Client: My target is an alpha-L-fucosidase C-terminal domain-containing protein from Acidobacteriaceae, with this sequence: MTSWMEVNGEAIYETRSWKISGEGPNMVKAGSFQGGSVSKLGEKDIRFTRNKANSVVYAIVLGWPAEPILISSLGLSAKTSPGKIARVELLGTAERFEWRQQADALRVALPKSYRPRVDYAAALKVMLA

The starting binder is an antibody Fv: VH: QVQLVQSGAEVKKPGESVKVSCKASGYTFTDAVIHWVRQAPGQGLEWMGWIVPLNGETQYNEKFKGRVTITADKSTSTAYMELSSLRSEDTAVYYCAREYSTIDYWGQGTTVTVSS VL: DIQMTQSPSSLSASVGDRVTITCKASQNIYKFLAWYQQKPGKAPKLLISSASTLQSGVPSRFSGSGSGTDFTLTISSLQPEDFATYFCQQELIDPLTFGQGTKVEIK

The two are predicted to dock like this:
């Protein structure tokens, strides 16, 4: 955790709750557990925070998926849509990677050339337009 | 039944503008994105841009930025594409199409002919 | 931008033949690929999404396969109504880009 926080602490420190706390197939809702569901292609367990200015959303993806990630809460037409996304960065690297905001999800393909030693989670910095 | 119905064919001269309409039915208009795609005679498909009808946000293919304007009217469930400063190479069939995760339903197309 | 290249540009085949059309992406697009059928004078029709997911109402003789950069559309037993042009389209990133098309002609 300490090593992870040295790279990814921006997504935690000095942040606020976003509109929702998370999404994914294993998301706990209102104190109940819903484990074991079959996920759609690219669906992952994700936690959300935001900066104080509400200009950045942090999407903390649990694990380090090799396949592209689909983040349904960040889609252009989602109920929780942040509006148009200007830029997506991965904390810990300046590597560029492909992302696309579609109607029902933000799609992110993590860069193959970067993987930290501590890979419990990938923190995406989502900058709003 | 999802349906996208476009306005009729247009004949234009170079330098003029054209505005094509796309009326959606059979789904909640604000739940999806509308794309515009064109096809010149005998050619492939070329993506022009999209609009989010919920809030009016747009994205354009850089090739058309500055000449294309995409709008939507939530009250009539209608999207519009306007292409200005027309040239002969803009002669094409113009399609609107709906996206949730994939572009799945297309309008019937609107032929725009640009000739002197 | 991601360039999509189809082969062949055209083909002629008989009813009942197995037809294979390929599509190559200029970079890894995982399984984010769609196939469309377009008949003369008509709008494209979605056949397959996510490389291999058959759309509702599309005959089971159509199938898609592949991932990464190399993708295939197969028609297992060509029917007269399959005379059309077929396009692939990458759905990973904007600008969305299409293959140049493959015209299938029935002998």
């Amino acid at each position: 955790m300490t090593s992870w926080m040295e790279v990814n602490g921006e997504a935690i420190y000095e942040t606020r709750s976003w509109k929702i706390s998370g999404e994914g197939p294993n998301m706990v809702k209102a104190g109940s557990f819903q484990g074991g569901s079959v996920s759609k292609l690219g669906e992952k367990d994700i936690r959300f925070t935001r900066n104080k200015a509400n200009s950045v959303v942090y999407a903390i993806v649990l694990g380090w998926p090799a396949e592209p990630i689909l983040i349904s809460s960040l889609g252009l037409s989602a109920k929780t849509s942040p509006g148009k996304i200007a830029r997506v960065e991965l904390l810990g690297t300046a590597e560029r990677f492909e992302w696309r905001q579609q109607a029902d999800a933000l799609r992110v393909a993590l860069p193959k050339s970067y993987r930290p030693r501590v890979d419990y989670a990938a923190a995406l910095k989502v900058m709003l337009a | 039944q999802v349906q996208l119905v476009q306005s009729g064919a247009e004949v234009k001269k170079p330098g003029e503008s054209v505005k094509v309409s796309c009326k959606a039915s059979g789904y909640t208009f604000t739940d999806a994105v509308i794309h515009w795609v064109r096809q010149a005679p005998g050619q492939g498909l070329e993506w022009m841009g999209w609009i989010v009808p919920l809030n009016g946000e747009t994205q354009y293919n850089e090739k058309f930025k500055g000449r294309v304007t995409i709008t939507a009217d939530k009250s009539t469930s209608t999207a519009y594409m306007e292409l200005s400063s027309l040239r002969s190479e803009d002669t094409a069939v113009y399609y609107c199409a709906r996206e949730y995760s994939t572009i799945d339903y297309w309008g019937q197309g609107t032929t725009v002919t640009v000739s002197s | 931008d991601i360039q999509m290249t189809q082969s062949p540009s055209s083909l002629s085949a008989s009813v009942g033949d197995r037809v294979t059309i390929t599509c190559k992406a200029s970079q890894n697009i995982y399984k984010f690929l769609a196939w469309y059928q377009q008949k003369p004078g008509k709008a494209p029709k979605l056949l397959i999404s996510s490389a291999s997911t058959l759309q509702s109402g599309v005959p089971s003789r159509f199938s898609g396969s592949g991932s990464g950069t190399d993708f295939t559309l197969t028609i297992s037993s060509l029917q007269p109504e399959d005379f059309a042009t077929y396009f692939c389209q990458q759905e990973l990133i904007d600008p969305l880009t299409f293959g140049q098309g493959t015209k299938v002609e029935i002998k």

Where does it sit on the target?

Consultant: It spans strands and neighbouring loops. I use HC and LC for the binder's heavy and light chains, and numbering is sequential along each chain. HC CDR1 and CDR2 gather around target Leu76, and HC CDR2 also meets target Gly83 and Lys84. HC CDR3 reaches target Arg100 and Asp104. The LC covers target Pro68 and the strand carrying Arg107 and Ala109, along with Glu98 and Arg100. Every structure and binding outcome here comes from computation, not experiment.

Client: What happens with LC Ile93 to His, in CDR3?

Consultant: That mutant ranks lower than the starting design, which remains the incumbent, meaning the best so far. LC Ile93 rests against target Glu98, whereas the His version has no reliable placement. A polar ring may fit that spot less well than a branched aliphatic side chain.

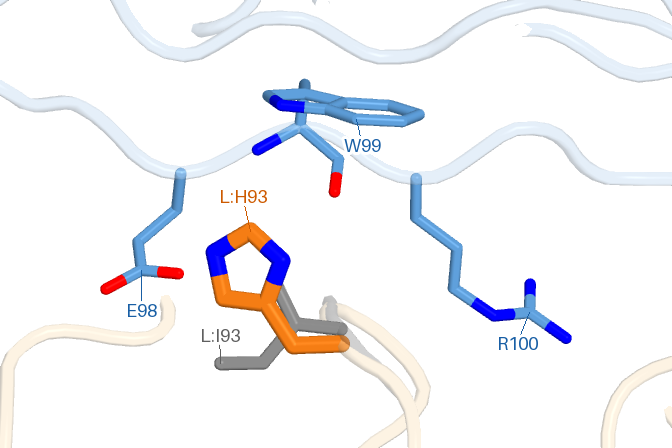
LC Ile93 to His is overlaid on the earlier pose, with the old side chain gray, the new one orange, and target Glu98, Trp99 and Arg100 blue. Each close-up shows one of several predicted models, with close polar atoms joined by dashes; the description keeps to bonds found in a majority of the models.

Client: And HC Ser101 to Tyr, in CDR3?

Consultant: It scores below the incumbent. The Ser only grazes target Gln102 and Asp104, and with Tyr the binding arrangement becomes uncertain. Perhaps there is too little room for a large ring.

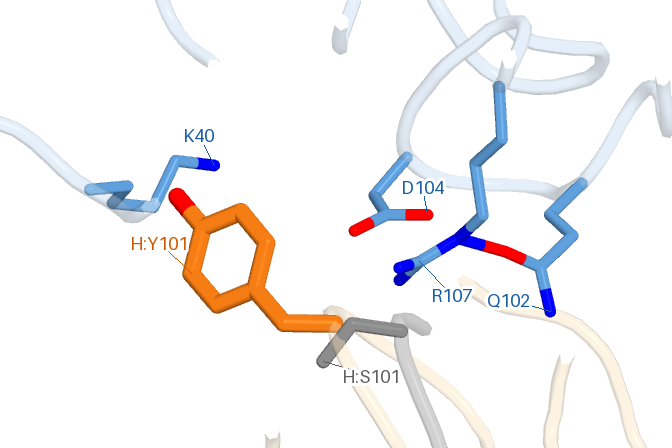
HC Ser101 to Tyr is shown with target Lys40, Gln102, Asp104 and Arg107.

Client: What about its neighbour, HC Tyr100 to Ile?

Consultant: This substitution is predicted to strengthen binding, so the mutant becomes the incumbent. Tyr makes a backbone-to-backbone hydrogen bond with target Asp104. Ile makes one with target Ala103 instead and packs against Asp104. Elsewhere, the backbone of LC Leu92 loses its hydrogen bond to target Arg107. Ile branches close to the main chain and restricts its shape, which may seat the loop well enough to outweigh that loss.

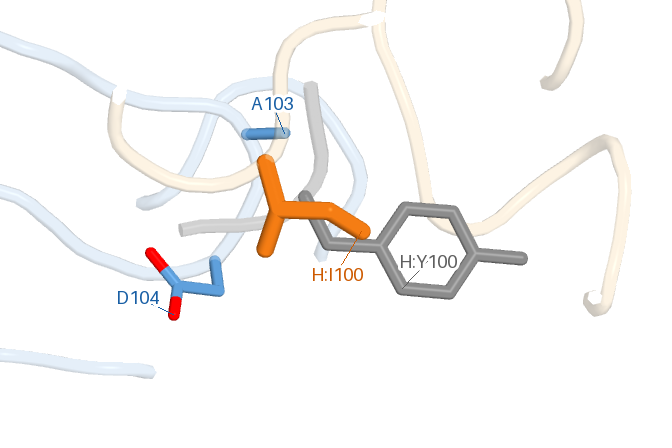
HC Tyr100 to Ile appears beside target Ala103 and Asp104.

Client: With HC Ile100 carried forward, how does HC Ser101 to Asn do?

Consultant: It ranks about level with the incumbent, so Ser stays. Ser brushes target Arg100, Gln102 and Asp104, and Asn is just as loosely in touch with Gln102, Asp104 and Arg107. Together with the Tyr mutant, this suggests a position that tolerates small polar residues but not much bulk.

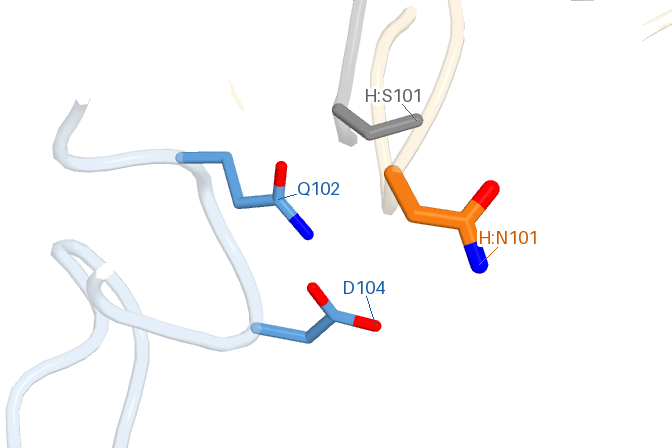
HC Ser101 to Asn is drawn with target Gln102 and Asp104.

Client: What does HC Glu57 to Asn do in CDR2?

Consultant: It is predicted to weaken binding greatly. Glu lies against target Gly83 and Lys84 and hydrogen-bonds to the Lys84 backbone, while the mutant cannot be placed with confidence. Asn is shorter and neutral, so it may lose both the reach to that backbone and the attraction to the positive lysine.

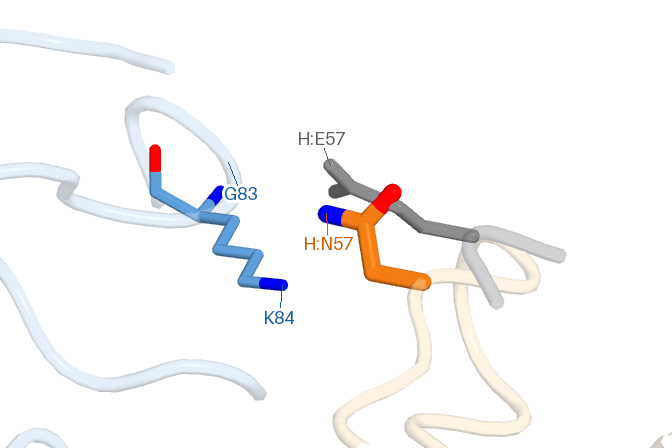
Target Gly83 and Lys84 accompany HC Glu57 to Asn.

Client: How about HC Ala32 to Gln, in CDR1?

Consultant: That one scores far below the incumbent. The Ala backbone hydrogen-bonds to target Ser77, and no dependable pose emerges with Gln. A backbone bond needs no particular side chain, so I infer that the added bulk disturbs the loop presenting it.

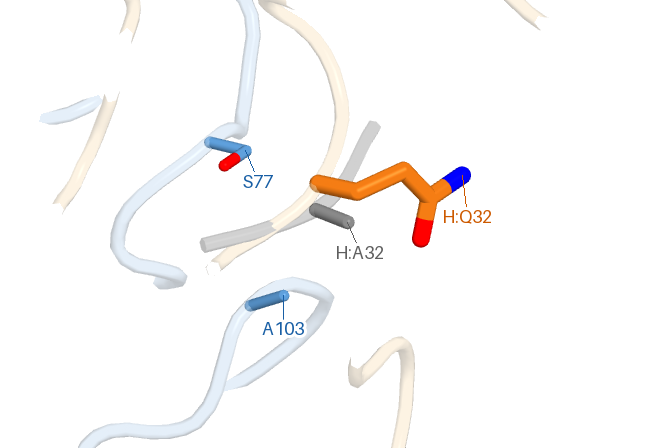
HC Ala32 to Gln is shown near target Ser77 and Ala103.

Client: And next door, HC Val33 to Ser?

Consultant: It ranks much lower. Val nestles against target Leu76 and Ala103, both nonpolar, whereas the Ser mutant's position is unresolved. A smaller side chain bearing a hydroxyl probably covers that hydrophobic patch poorly.

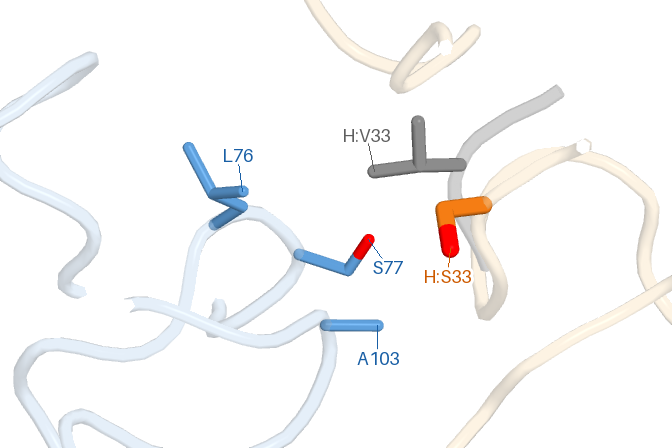
HC Val33 to Ser appears with target Leu76, Ser77 and Ala103.

Client: What comes of HC Val52 to Ile, in CDR2?

Consultant: It is predicted to diminish binding sharply. This Val also touches target Leu76, and the Ile version yields no trustworthy arrangement. Ile adds just one carbon and stays hydrophobic, which points to a tight limit on space.

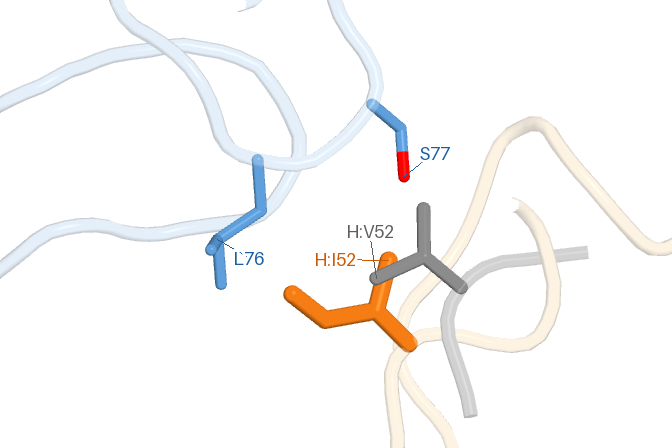
HC Val52 to Ile is drawn beside target Leu76 and Ser77.

Client: How does LC Glu91 to Gln fare, in CDR3?

Consultant: The mutant scores below the incumbent. Glu has only a glancing contact with target Arg100, while Gln hydrogen-bonds to it through its own backbone. That new bond doesn't explain the outcome. Losing a negative charge near target Arg100 and Arg107 may cost more than the bond returns.

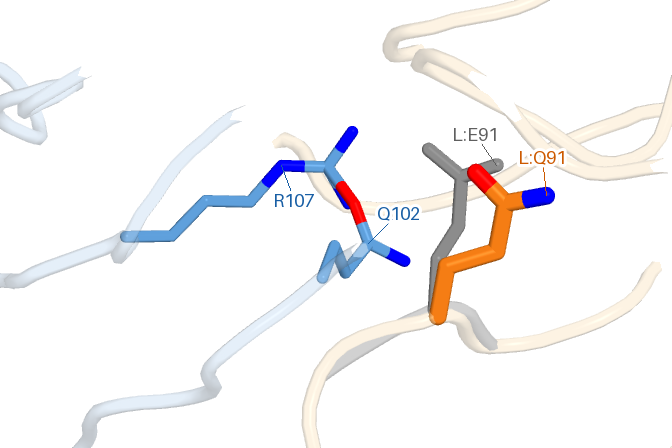
LC Glu91 to Gln is shown with target Gln102 and Arg107, the old binder overlaid on the new pose.

Client: And HC Gln59 to Gly, in CDR2?

Consultant: This ranks lower. Gln hydrogen-bonds to target Lys84, which Gly hardly reaches. Removing the polar side chain is the likely cost, and Gly may also loosen the local backbone.

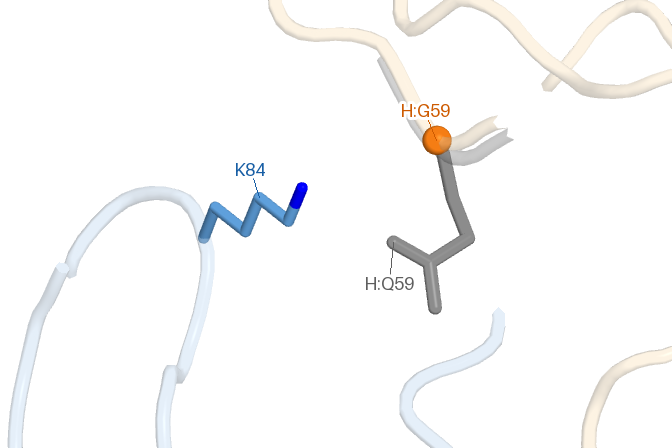
HC Gln59 to Gly appears by target Lys84, with the old binder superimposed on the new pose.

Client: What about HC Leu54 to Phe, in the same loop?

Consultant: It is predicted to weaken binding substantially. Leu sits against target Ser77, but with Phe the docking is uncertain. Both are hydrophobic, so I suspect the size and rigid shape of the ring.

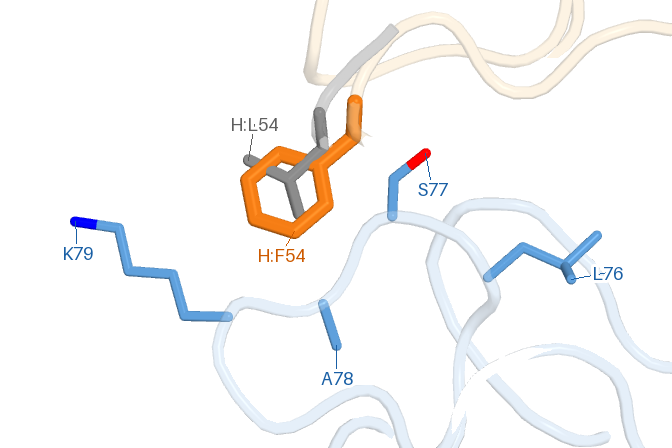
HC Leu54 to Phe is displayed with target Leu76, Ser77, Ala78 and Lys79.

Client: What happens with LC Tyr30 to Lys, in CDR1?

Consultant: It scores well below the incumbent, where Tyr leans on target Glu98. Lys could in principle pair with that acid, but no credible pose supports this. The broad aromatic surface may matter more, and a positive charge may be unwelcome on a target face that also carries arginines.

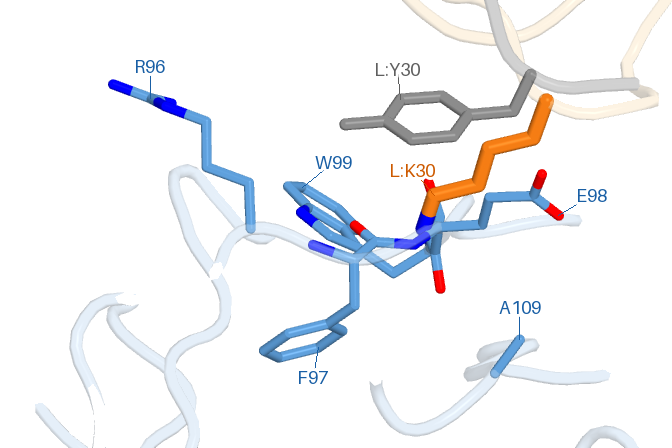
LC Tyr30 to Lys is overlaid on the earlier pose beside target Arg96, Phe97, Glu98, Trp99 and Ala109.

Client: Back in HC CDR2, how does HC Val52 to Met do?

Consultant: It ranks far lower. Val's contact with target Leu76 gives way to an arrangement too uncertain to interpret. Both flexible Met and branched Ile are larger than Val, which supports the idea that size is the constraint.

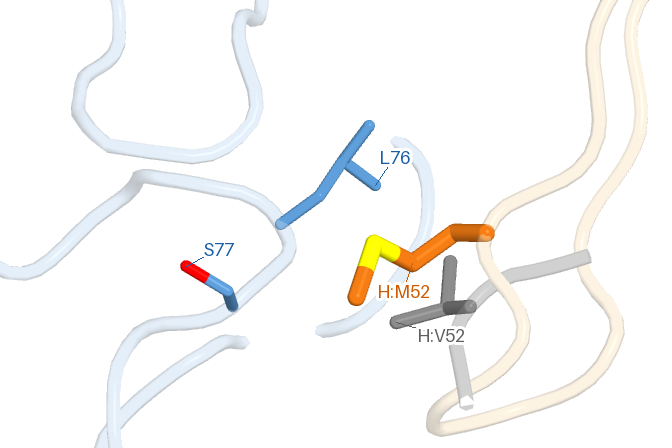
Target Leu76 and Ser77 are drawn with HC Val52 to Met.

Client: And LC Asp94 to Ala, in CDR3?

Consultant: This is predicted to diminish binding greatly. Asp has no persistent target contact in the incumbent, and the Ala mutant has no reliable placement, so the contacts leave this unexplained. Asp does form a salt bridge with target Arg100 in the starting design, so its charge may still matter.

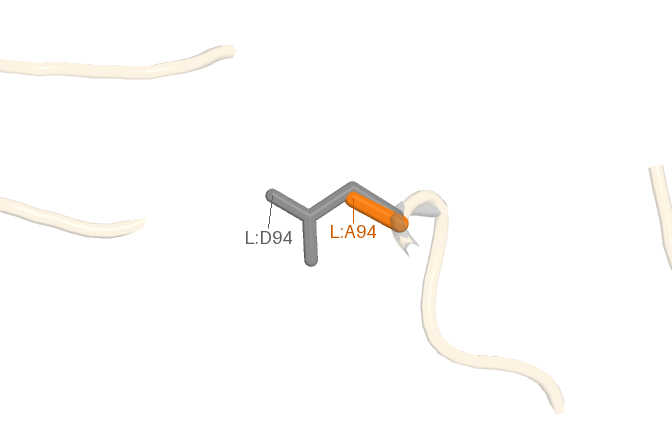
LC Asp94 to Ala is overlaid on the earlier pose, with no target residue near enough to draw.

Client: What does LC Phe32 to Ile do, in CDR1?

Consultant: It is predicted to boost binding greatly, and this mutant becomes the incumbent, keeping HC Ile100. In the previous incumbent, Phe rests against target Arg107, while Ile meets both Arg107 and Pro68. A compact branched side chain may fit better between the proline ring and the arginine. Phe also touches both in the starting design, so reaching Pro68 is unlikely to be the whole explanation.

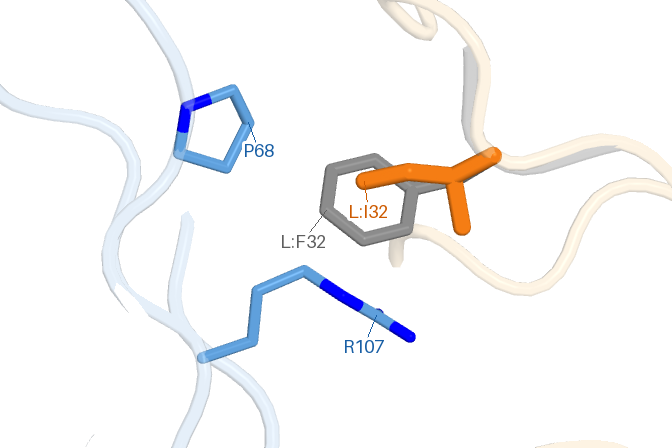
LC Phe32 to Ile is shown with target Pro68 and Arg107, the old binder superimposed on the new pose.

Client: On that background, how about LC Asp94 to Leu?

Consultant: It scores below the incumbent, in which Asp again forms a salt bridge with target Arg100. Leu merely packs against that arginine. The LC Glu91 backbone gains a hydrogen bond to target Arg100, while HC Glu99 loses one to the backbone of target Ala103. As with Ala, the missing negative charge is a plausible cause.

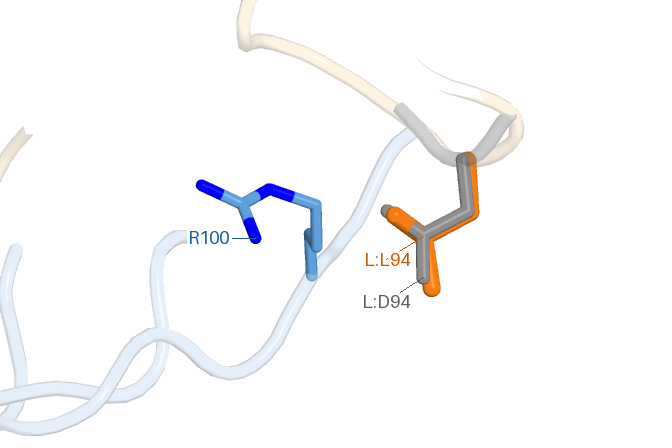
HC and LC aside, the target residue drawn with LC Asp94 to Leu is Arg100.

Client: Which design comes out best overall?

Consultant: The one carrying HC Tyr100 to Ile and LC Phe32 to Ile: VH: QVQLVQSGAEVKKPGESVKVSCKASGYTFTDAVIHWVRQAPGQGLEWMGWIVPLNGETQYNEKFKGRVTITADKSTSTAYMELSSLRSEDTAVYYCAREISTIDYWGQGTTVTVSS VL: DIQMTQSPSSLSASVGDRVTITCKASQNIYKILAWYQQKPGKAPKLLISSASTLQSGVPSRFSGSGSGTDFTLTISSLQPEDFATYFCQQELIDPLTFGQGTKVEIK

It ranks far higher than the starting design, though confidence in its predicted interface is only moderate.

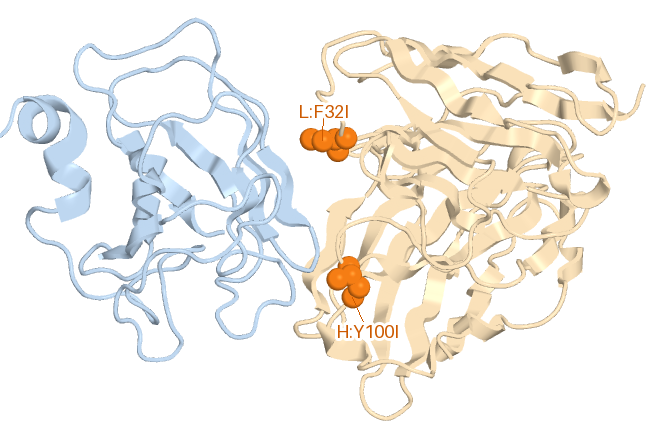
The whole final complex shows the target in pale blue and the binder in pale orange, with HC Ile100 and LC Ile32 as orange spheres.

Client: So what does this target want from a binder?

Consultant: Around target Leu76 and Ser77, the predictions favor closely fitted nonpolar residues: HC Ala32, Val33, Val52 and Leu54. HC Trp50 also packs there, though no mutant tests it. At target Lys84, they favor the long polar side chains of HC Glu57 and Gln59.

Near target Arg100 and Arg107, they favor keeping the acids LC Glu91 and Asp94, with the untested HC Glu99 also forming a salt bridge to Arg100. Ile is preferred to the original aromatic ring at HC position 100, beside target Ala103 and Asp104, and at LC position 32, against target Pro68 and Arg107. LC Tyr30 and Ile93 are worth keeping as packing surfaces, and HC position 101 accepts a small polar residue.

The predictions argue against adding bulk around target Leu76 and Ser77 or at HC position 101, making the packing residues more polar, shortening the partners of target Lys84, and removing negative charge near the target's arginines.